The binder covers a patch of phosphinothricin acetyltransferase made of an exposed β-strand and a neighbouring loop rich in small residues. The strand offers backbone groups for pairing, and the two elements together present nonpolar side chains with charged ones at their margins. Binding is judged here only from predictions, and every structure and outcome is computed rather than measured.

The target sequence is: MTNESAFIELRRATPADRDLLAQAGRACFVETFGHLYRPEDLAAFLGTAHAPEAWQRTLADPALATWIAVGAAGCVAGYAVAGPCKLPAAGREPLAGELRQLYLRAGYQRRGLGTRLLETALAWLEAAGHEPLYIGVWSENFGAQRLYARYGFQPVGEYLFPVGQHRDREFILKRQPVYQQ

The starting design, a minibinder of 69 residues, is: MEEAELLRAYTKRENGRRWLIAEFKVDDGIMEIRILVSDDNDEAREVLEYAAEFPGVDNVEDVEIKEEE

Folding the sequences together gives this model.
């Protein structure tokens, strides 16, 4: 008998998690962004970006790390991906790292899980030798923006890109290494 | 399936901060990238070159970056 406040395990994902992450990634994307896109544009994106093959490549890449948060019933509550920075602001910083994804399923927000995933990913990035650290965040994700600000991330850029008839804005956030003297 | 293309690049000051702004033609329209830069023009050049990699545009090293008033 499992209740809603049951233990959520946070663990490093492996290639065996490919299909689980594909399903979770699609669900998180639809929950967060699905209202912005025409059905055909949404279906096309989901058929590539969160396809099992895309996740297989991510999970096999030794430069990347993925964490999955799993509830007692095996239900995925969220996930995070971290690795080298690919955001357009890191040109002089060959060791720059990035929190590439951090998403929670609906119903698992405001339970400290986002903080747990964030802290785990940041610790991994630092241990892997990445500096400075970057996060790209959707401009309408105010909760995530407040969380990242508490961890020292500050805006250094943004990009605006078209998706069908809509234009999405992403803020680019940066945290300098503590050692900077 | 069109390749992205740099349409323009310039620097601009807003609220006491200097920005590099680059506009790219992409499949679904115009992508705009805005990155905070210092007054160092070599930095602005390097930022443009790196930013162009994001939409996959090559050969921007010789593009003139104009200061917008």
């Amino acid at each position: 008998m499992t209740n809603e406040s049951a233990f959520i395990e946070l663990r490093r994902a492996t290639p065996a998690d490919r299909d689980l992450l594909a399903q979770a990634g699609r669900a998180c994307f639809v929950e967060t962004f699905g209202h912005l896109y025409r059905p055909e544009d949404l279906a096309a994106f989901l058929g590539t970006a969160h396809a099992p093959e895309a996740w297989q490549r991510t999970l096999a890449d030794p430069a990347l790390a993925t964490w999955i948060a799993v509830g007692a019933a095996g239900c995925v509550a969220g996930y995070a991906v971290a690795g080298p920075c690919k955001l357009p602001a890191a040109g002089r910083e060959p060791l720059a790292g990035e929190l590439r994804q951090l998403y929670l399923r609906a119903g698992y927000q405001r339970r400290g899980l986002g903080t747990r995933l964030l802290e785990t990913a940041l610790a991994w990035l630092e241990a892997a030798g990445h500096e400075p650290l970057y996060i790209g965040v959707w401009s309408e994700n105010f909760g995530a923006q407040r969380l990242y600000a508490r961890y020292g991330f500050q805006p250094v850029g943004e990009y605006l890109f078209p998706v069908g008839q809509h234009r999405d804005r992403e803020f680019i956030l940066k945290r300098q290494p503590v050692y900077q003297q | 399936m069109e390749e992205a293309e740099l349409l323009r690049a310039y620097t601009k000051r807003e609220n006491g901060r200097r920005w590099l702004i680059a506009e790219f033609k992409v499949d679904d329209g115009i992508m705009e990238i805005r990155i905070l830069v210092s007054d160092d023009n070599d930095e602005a050049r390097e930022v443009l070159e790196y930013a162009a990699e994001f939409p996959g545009v090559d050969n921007v090293e010789d593009v003139e970056i104009k200061e917008e008033e």

The binder's third strand runs along the target's strand, with Glu32, Arg34 and Leu36 forming backbone hydrogen bonds to the target's Leu160, Glu158 and Val156, respectively. Binder residues Ile33 and Phe54 both rest against the target's Pro88 and Tyr159. The binder's helix lies over the target loop from Pro88 to Arg92, while a binder loop carrying Val26 and Asp28 meets the target's Pro162. Each trial mutates the reference, meaning the best design so far. Mutated positions always belong to the binder, and the partners named for them belong to the target.

The first trial changes Glu46 to Ser, Pro55 to Met and Lys66 to Glu, and the modelled interface improves. Glu46, on the helix, gives up a salt bridge to Arg92, and none of the new residues makes a lasting contact. Elsewhere in the binder, Met31 gains Tyr159 and Phe54 gains Leu87, while Glu43 leaves Arg92. Better nonpolar packing may outweigh the lost ion pair, although no single mutation can be credited. This variant becomes the reference.

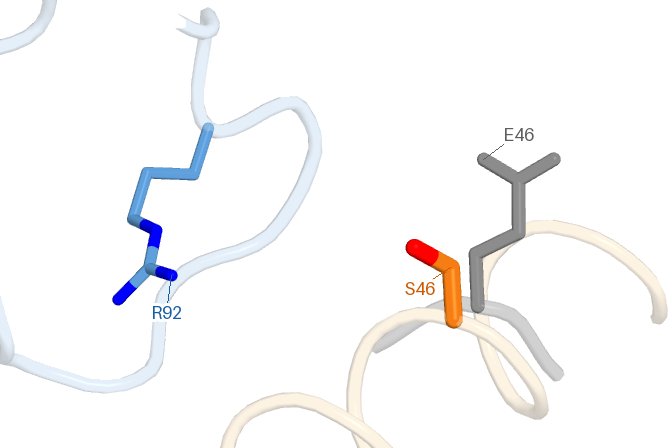
Glu46 to Ser beside the target's Arg92, with the old side chain in gray, the new one in orange and target residues in blue. In every panel, a dashed line is a polar contact in that particular model; the text counts only contacts that most of the models share.

In the second trial, Ile30 to Pro is combined with Ile33 to Val, and computed binding goes down. Both lie on the pairing strand. Val33 still meets Pro88 and Tyr159 with a smaller side chain, whereas Pro30 loses the isoleucine's faint contacts with Leu160, Pro162 and Arg167. The binder's Val26 also leaves Pro162, and its Met31 trades Tyr159 for Leu160. Proline may distort the start of the strand, or valine may fill its site less well.

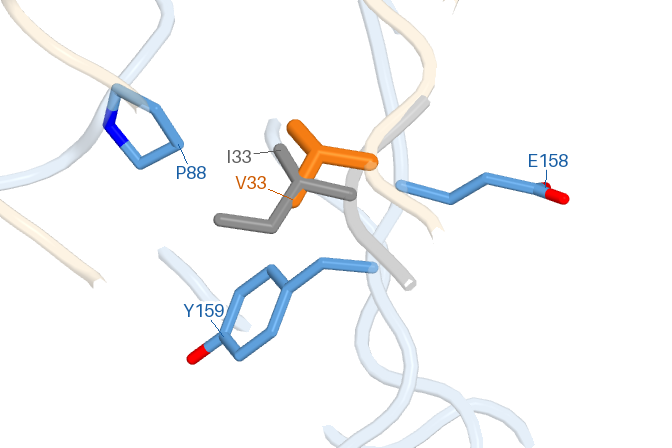
Ile33 to Val, shown with the target's Pro88, Glu158 and Tyr159.

With Tyr50 to Phe and Ala51 to Lys, the third trial underperforms badly in silico. The complex can no longer be modelled with confidence. In the reference, Tyr50 lies against Pro88 and Arg92 and hydrogen-bonds to the Arg92 backbone, a bond phenylalanine cannot make. Ala51 only grazes Pro88, so a long, charged lysine may crowd the place where helix and loop meet.

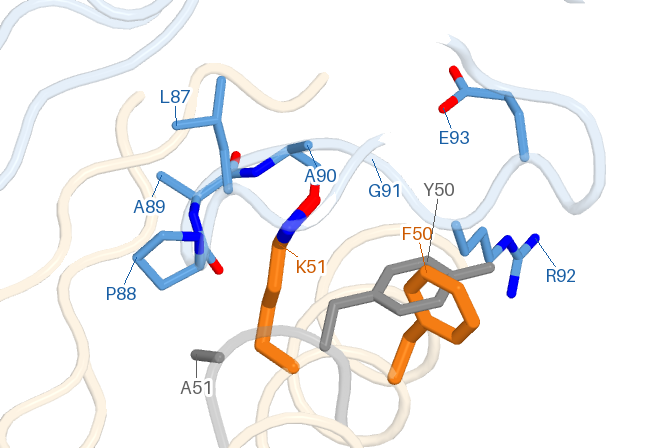
Tyr50 to Phe and Ala51 to Lys, with the target's Leu87 through Glu93.

The fourth trial introduces Val37 to Ile, Glu53 to Leu and Phe54 to Ile, and the predicted effect is strongly negative. Again no reliable binding geometry emerges. Val37, just beyond the strand, is only marginally in contact with Ala90, but the helical positions are more involved: Glu53 forms a salt bridge with Arg92, and Phe54 spans Leu87, Pro88 and Tyr159. Removing both the charge and the broad ring plausibly unseats the helix.

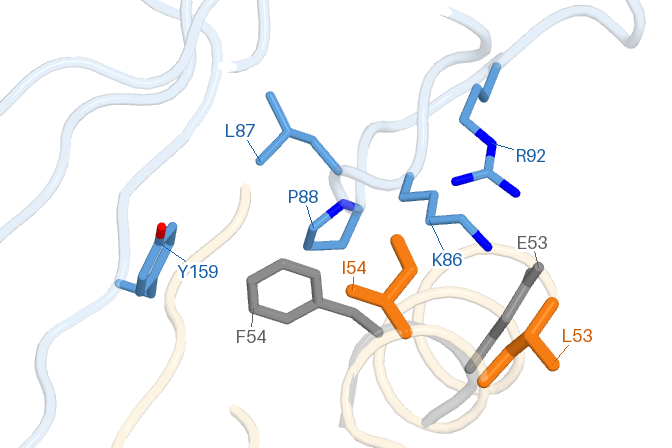
Phe54 to Ile and Glu53 to Leu, laid onto the earlier design's pose, with the target's Lys86, Leu87, Pro88, Arg92 and Tyr159.

Arg34 to Lys, Ile35 to Leu and Tyr50 to Ser make up the fifth trial, which leaves computed binding about level. Lys34 keeps the backbone pairing with Glu158 but not the salt bridge, and Leu35 covers Pro88 and Ala89 as isoleucine does. Ser50 gives up Arg92 and hydrogen-bonds to the Pro88 backbone instead. Neither the arginine nor the tyrosine ring appears essential, and the reference stands.

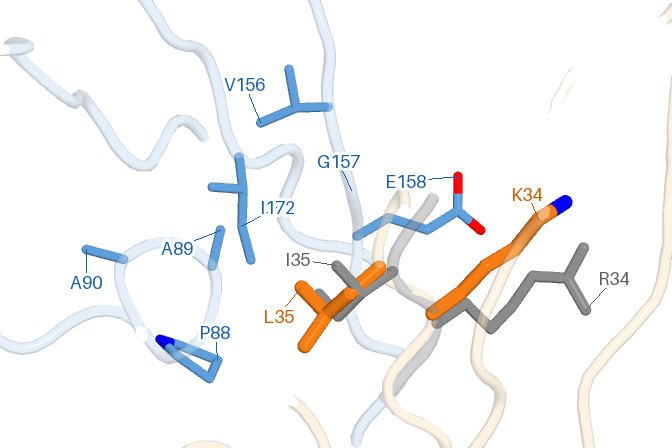
Ile35 to Leu and Arg34 to Lys, with target residues including Pro88, Ala89 and Glu158.

The sixth trial, with Asp28 to Ser, Leu36 to Arg and Glu43 to Ala, is far inferior by the score. Ser28 remains against Pro162, and Arg36 keeps its pairing and packing with Val156 while adding a hydrogen bond to the Pro155 backbone. Ala43 loses the glutamate's contact with Ala90. These contacts hardly explain so large a fall, though placing a charge against the nonpolar Val156 may be costly.

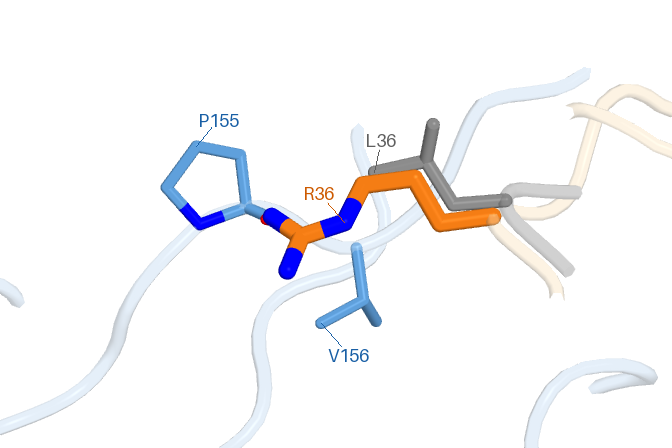
Leu36 to Arg beside the target's Pro155 and Val156.

In the seventh trial, Glu2 to Tyr accompanies Arg34 to Lys and Tyr50 to Ser, and the predicted effect is positive. Tyr2, near the amino terminus, just reaches Phe161, where glutamate has no regular partner. Lys34 retains only the backbone pairing with Glu158. Ser50 touches Pro88 and hydrogen-bonds to the backbone of Leu87 and Pro88, suggesting that a short polar side chain fits closely against this loop. The fifth trial shares the lysine and serine, so the difference presumably comes from adding Tyr2 or keeping Ile35. All three mutations are carried forward.

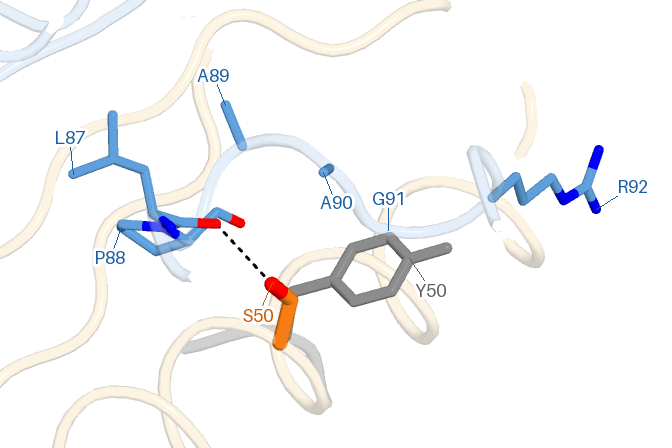
Tyr50 to Ser, with the target's Leu87 through Arg92.

The eighth trial makes Gly29 to Asn, Met31 to Gly and Ile35 to Leu, with no appreciable predicted effect. Asn29 sits more firmly on Pro162 than glycine does, while Leu35 keeps Pro88 but loses Ala89. Gly31 surrenders the methionine's packing on Tyr159 and Phe161, yet the binder's Tyr2, Val26 and Met55 now settle on Phe161. Its Asp28 leaves Pro162. Gains and losses seem to cancel, and the reference is retained.

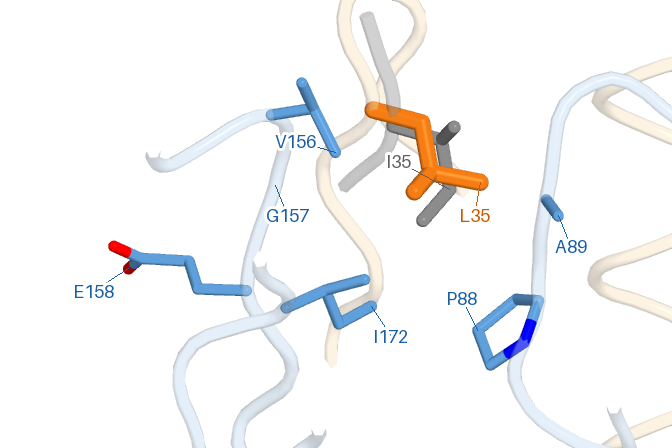
Ile35 to Leu, with target residues including Pro88, Ala89 and Val156.

When the ninth trial combines Gly29 to Asn, Ile33 to Val and Ile35 to Leu, the modelled interface deteriorates. Asn29 turns to hydrogen-bond with Arg167, and the binder's Val26 and Asp28 both lose Pro162. Leu35 again lacks Ala89, and the binder's Ser50 shifts a backbone bond from Pro88 to Ala89. Val33 keeps the same partners, but since the other two mutations are tolerated in the eighth trial, its reduced bulk is a reasonable suspect.

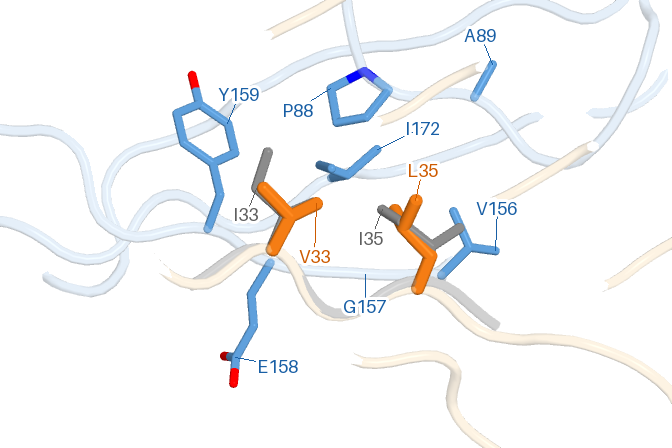
Ile35 to Leu and Ile33 to Val, with target residues including Pro88, Ala89 and Tyr159.

The tenth trial substitutes Ile30 to Val, Ile33 to Tyr and Phe54 to Leu, and it underperforms the reference in silico. Val30 stays as peripheral as isoleucine, and Tyr33 still meets Pro88 and Tyr159. Leu54, however, holds only Pro88, losing Leu87 and Tyr159, and the binder's Ser50 loses its bond to the Pro88 backbone. As in the fourth trial, an aliphatic side chain seems a poor replacement for this ring, although Tyr33 may share the cost.

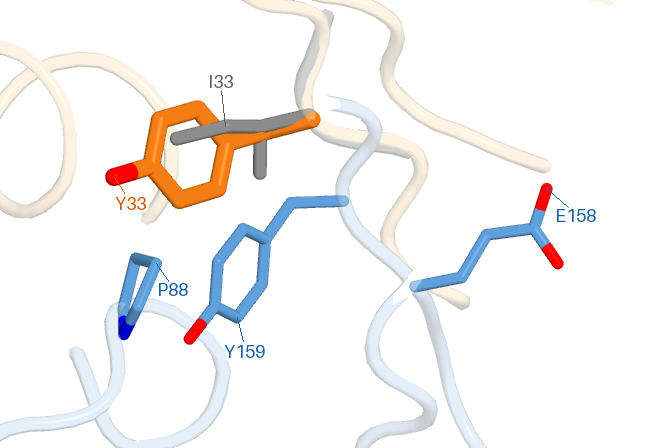
Ile33 to Tyr, with the target's Pro88, Glu158 and Tyr159.

Ser46 to Ala and Ala51 to Val form the eleventh trial, in which computed binding falls. Ser46 by now lies against Gly91 and Arg92, and alanine keeps only Arg92. Val51 presses more fully on Pro88, but the binder's Ile33 loses that same proline. Extra bulk at position 51 may therefore hold the strand away from the loop, a reading consistent with the lysine in the third trial.

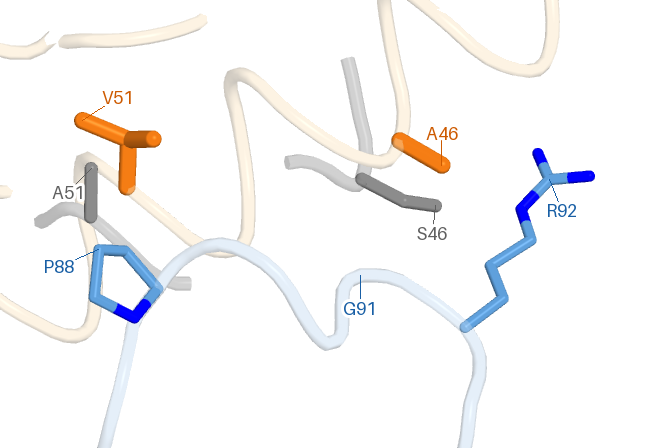
Ser46 to Ala and Ala51 to Val, with the target's Pro88, Gly91 and Arg92.

The twelfth trial pairs Gly29 to Asn with Met31 to Gly and is roughly equal to the reference by the score. Asn29 again takes up Pro162 as the binder's Asp28 leaves it, and Val26 and Met55 move onto Phe161 in the methionine's absence. This is the eighth trial without Leu35, so the similar outcome suggests that leucine and isoleucine are nearly interchangeable there. Neither mutation is kept.

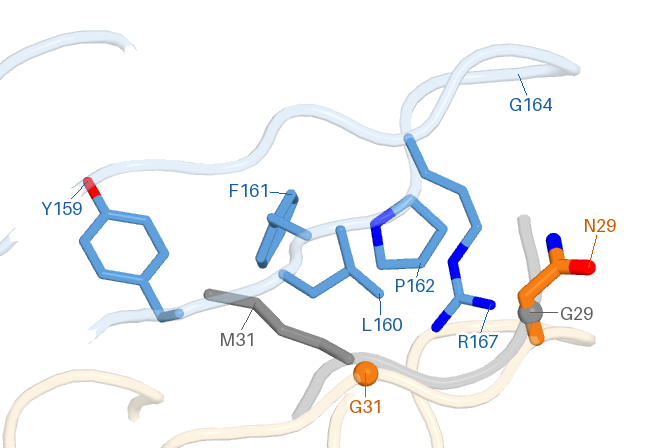
Met31 to Gly and Gly29 to Asn, with target residues including Tyr159, Phe161, Pro162 and Arg167.

In the thirteenth trial, Tyr2 to Val, Glu32 to Val and Ser46 to Tyr leave the modelled interface neither better nor worse. Val2 drops the faint contact with Phe161. Val32 pairs with Leu160 just as glutamate does, as expected of a bond made by the backbone. Tyr46 keeps Gly91 and Arg92 and adds a hydrogen bond to the arginine, so this position evidently has room. The reference is unchanged.

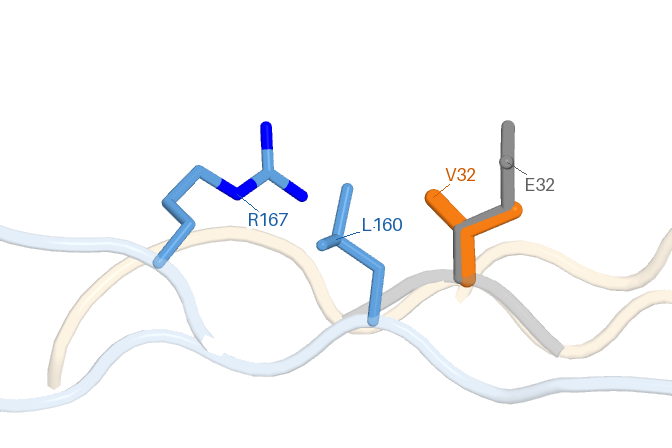
Glu32 to Val, with the target's Leu160 and Arg167.

With Met31 to Gly and Val47 to Ala, the fourteenth trial outperforms the reference in silico. Gly31 barely reaches the target, but the binder's Val26 and Ile33 close on Phe161, and its Asp28 hydrogen-bonds to the Gly164 backbone. On the helix, Ala47 rests on Ala90, where valine only skims Pro88, Ala89 and Gly91, although Ser50 loses its bond to Pro88. Smaller side chains may let the surfaces approach more closely. Because Gly31 brings no net gain alongside Asn29, the benefit may depend on Ala47 or on keeping Gly29. This variant becomes the reference.

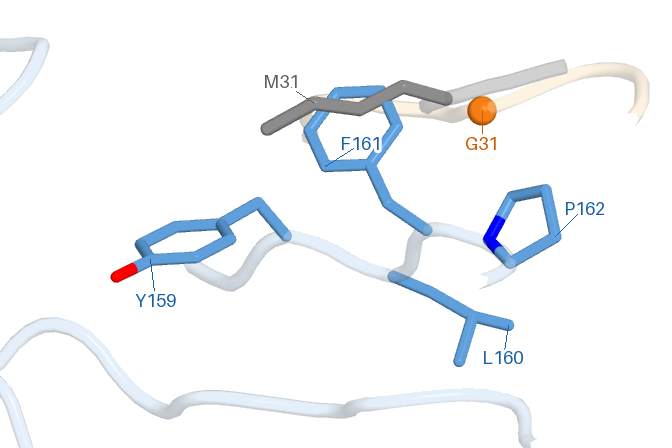
Met31 to Gly, with the target's Tyr159, Leu160, Phe161 and Pro162.

The fifteenth trial changes Val26 to Ile, Ile33 to Met and Leu36 to Ile, and the predicted effect is negative. Each keeps its partners: Phe161 and Pro162 for position 26, Pro88, Tyr159 and Phe161 for position 33, and Val156 for position 36. The contacts thus offer no explanation, though side-chain shape may matter in these nonpolar sites.

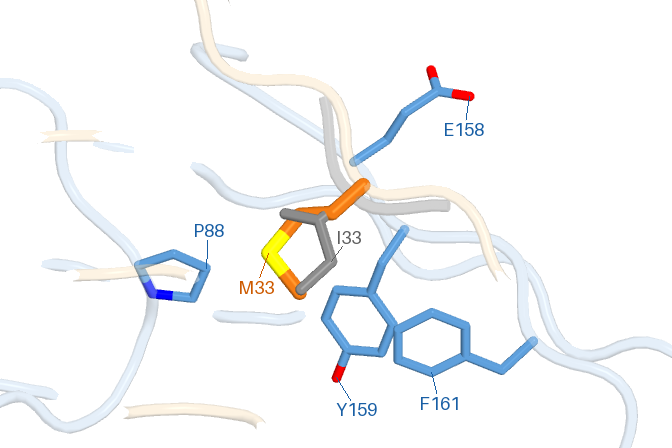
Ile33 to Met, with the target's Pro88, Glu158, Tyr159 and Phe161.

The best design overall comes from the fourteenth trial. It is far superior to the start by the score, and its interface is predicted with confidence. It carries Tyr2, Gly31, Lys34, Ser46, Ala47, Ser50, Met55 and Glu66 as its mutated residues.

Its sequence is: MYEAELLRAYTKRENGRRWLIAEFKVDDGIGEIKILVSDDNDEARSALESAAEFMGVDNVEDVEIEEEE

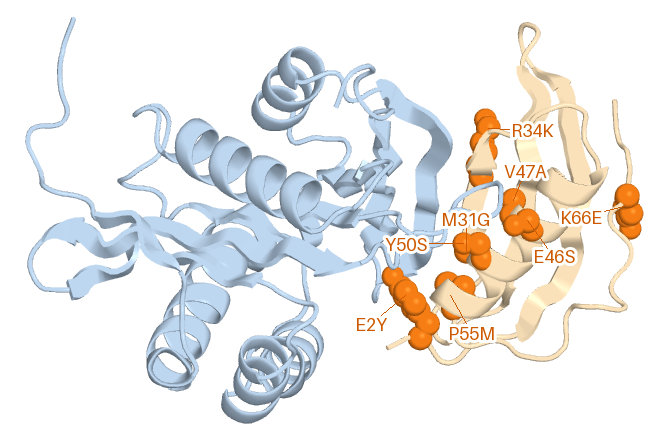
The whole final complex, with the target in pale blue, the binder in pale orange and side chains that differ from the start as orange spheres.

For this target, the predictions favor a binder strand paired through positions 32, 34 and 36 with the target's Leu160, Glu158 and Val156, preferably with leucine at 36. They favor a nonpolar core of Ile33 and Phe54 against the target's Pro88 and Tyr159, with isoleucine or leucine at 35. Glycine at 31 lets the binder's Val26, Ile33 and Met55 gather around Phe161, while Asp28 meets Pro162 and Gly164. Along the helix, small residues suit the target's loop: alanine at 47 and 51, and serine at 50 and 46 to bond with its backbone, though 46 also accepts tyrosine. The starting salt bridges from positions 34 and 46 appear dispensable. The changes to avoid, each seen only alongside other mutations, are replacing Ile33 or Phe54, enlarging Ala51, and putting proline at 30 or arginine at 36.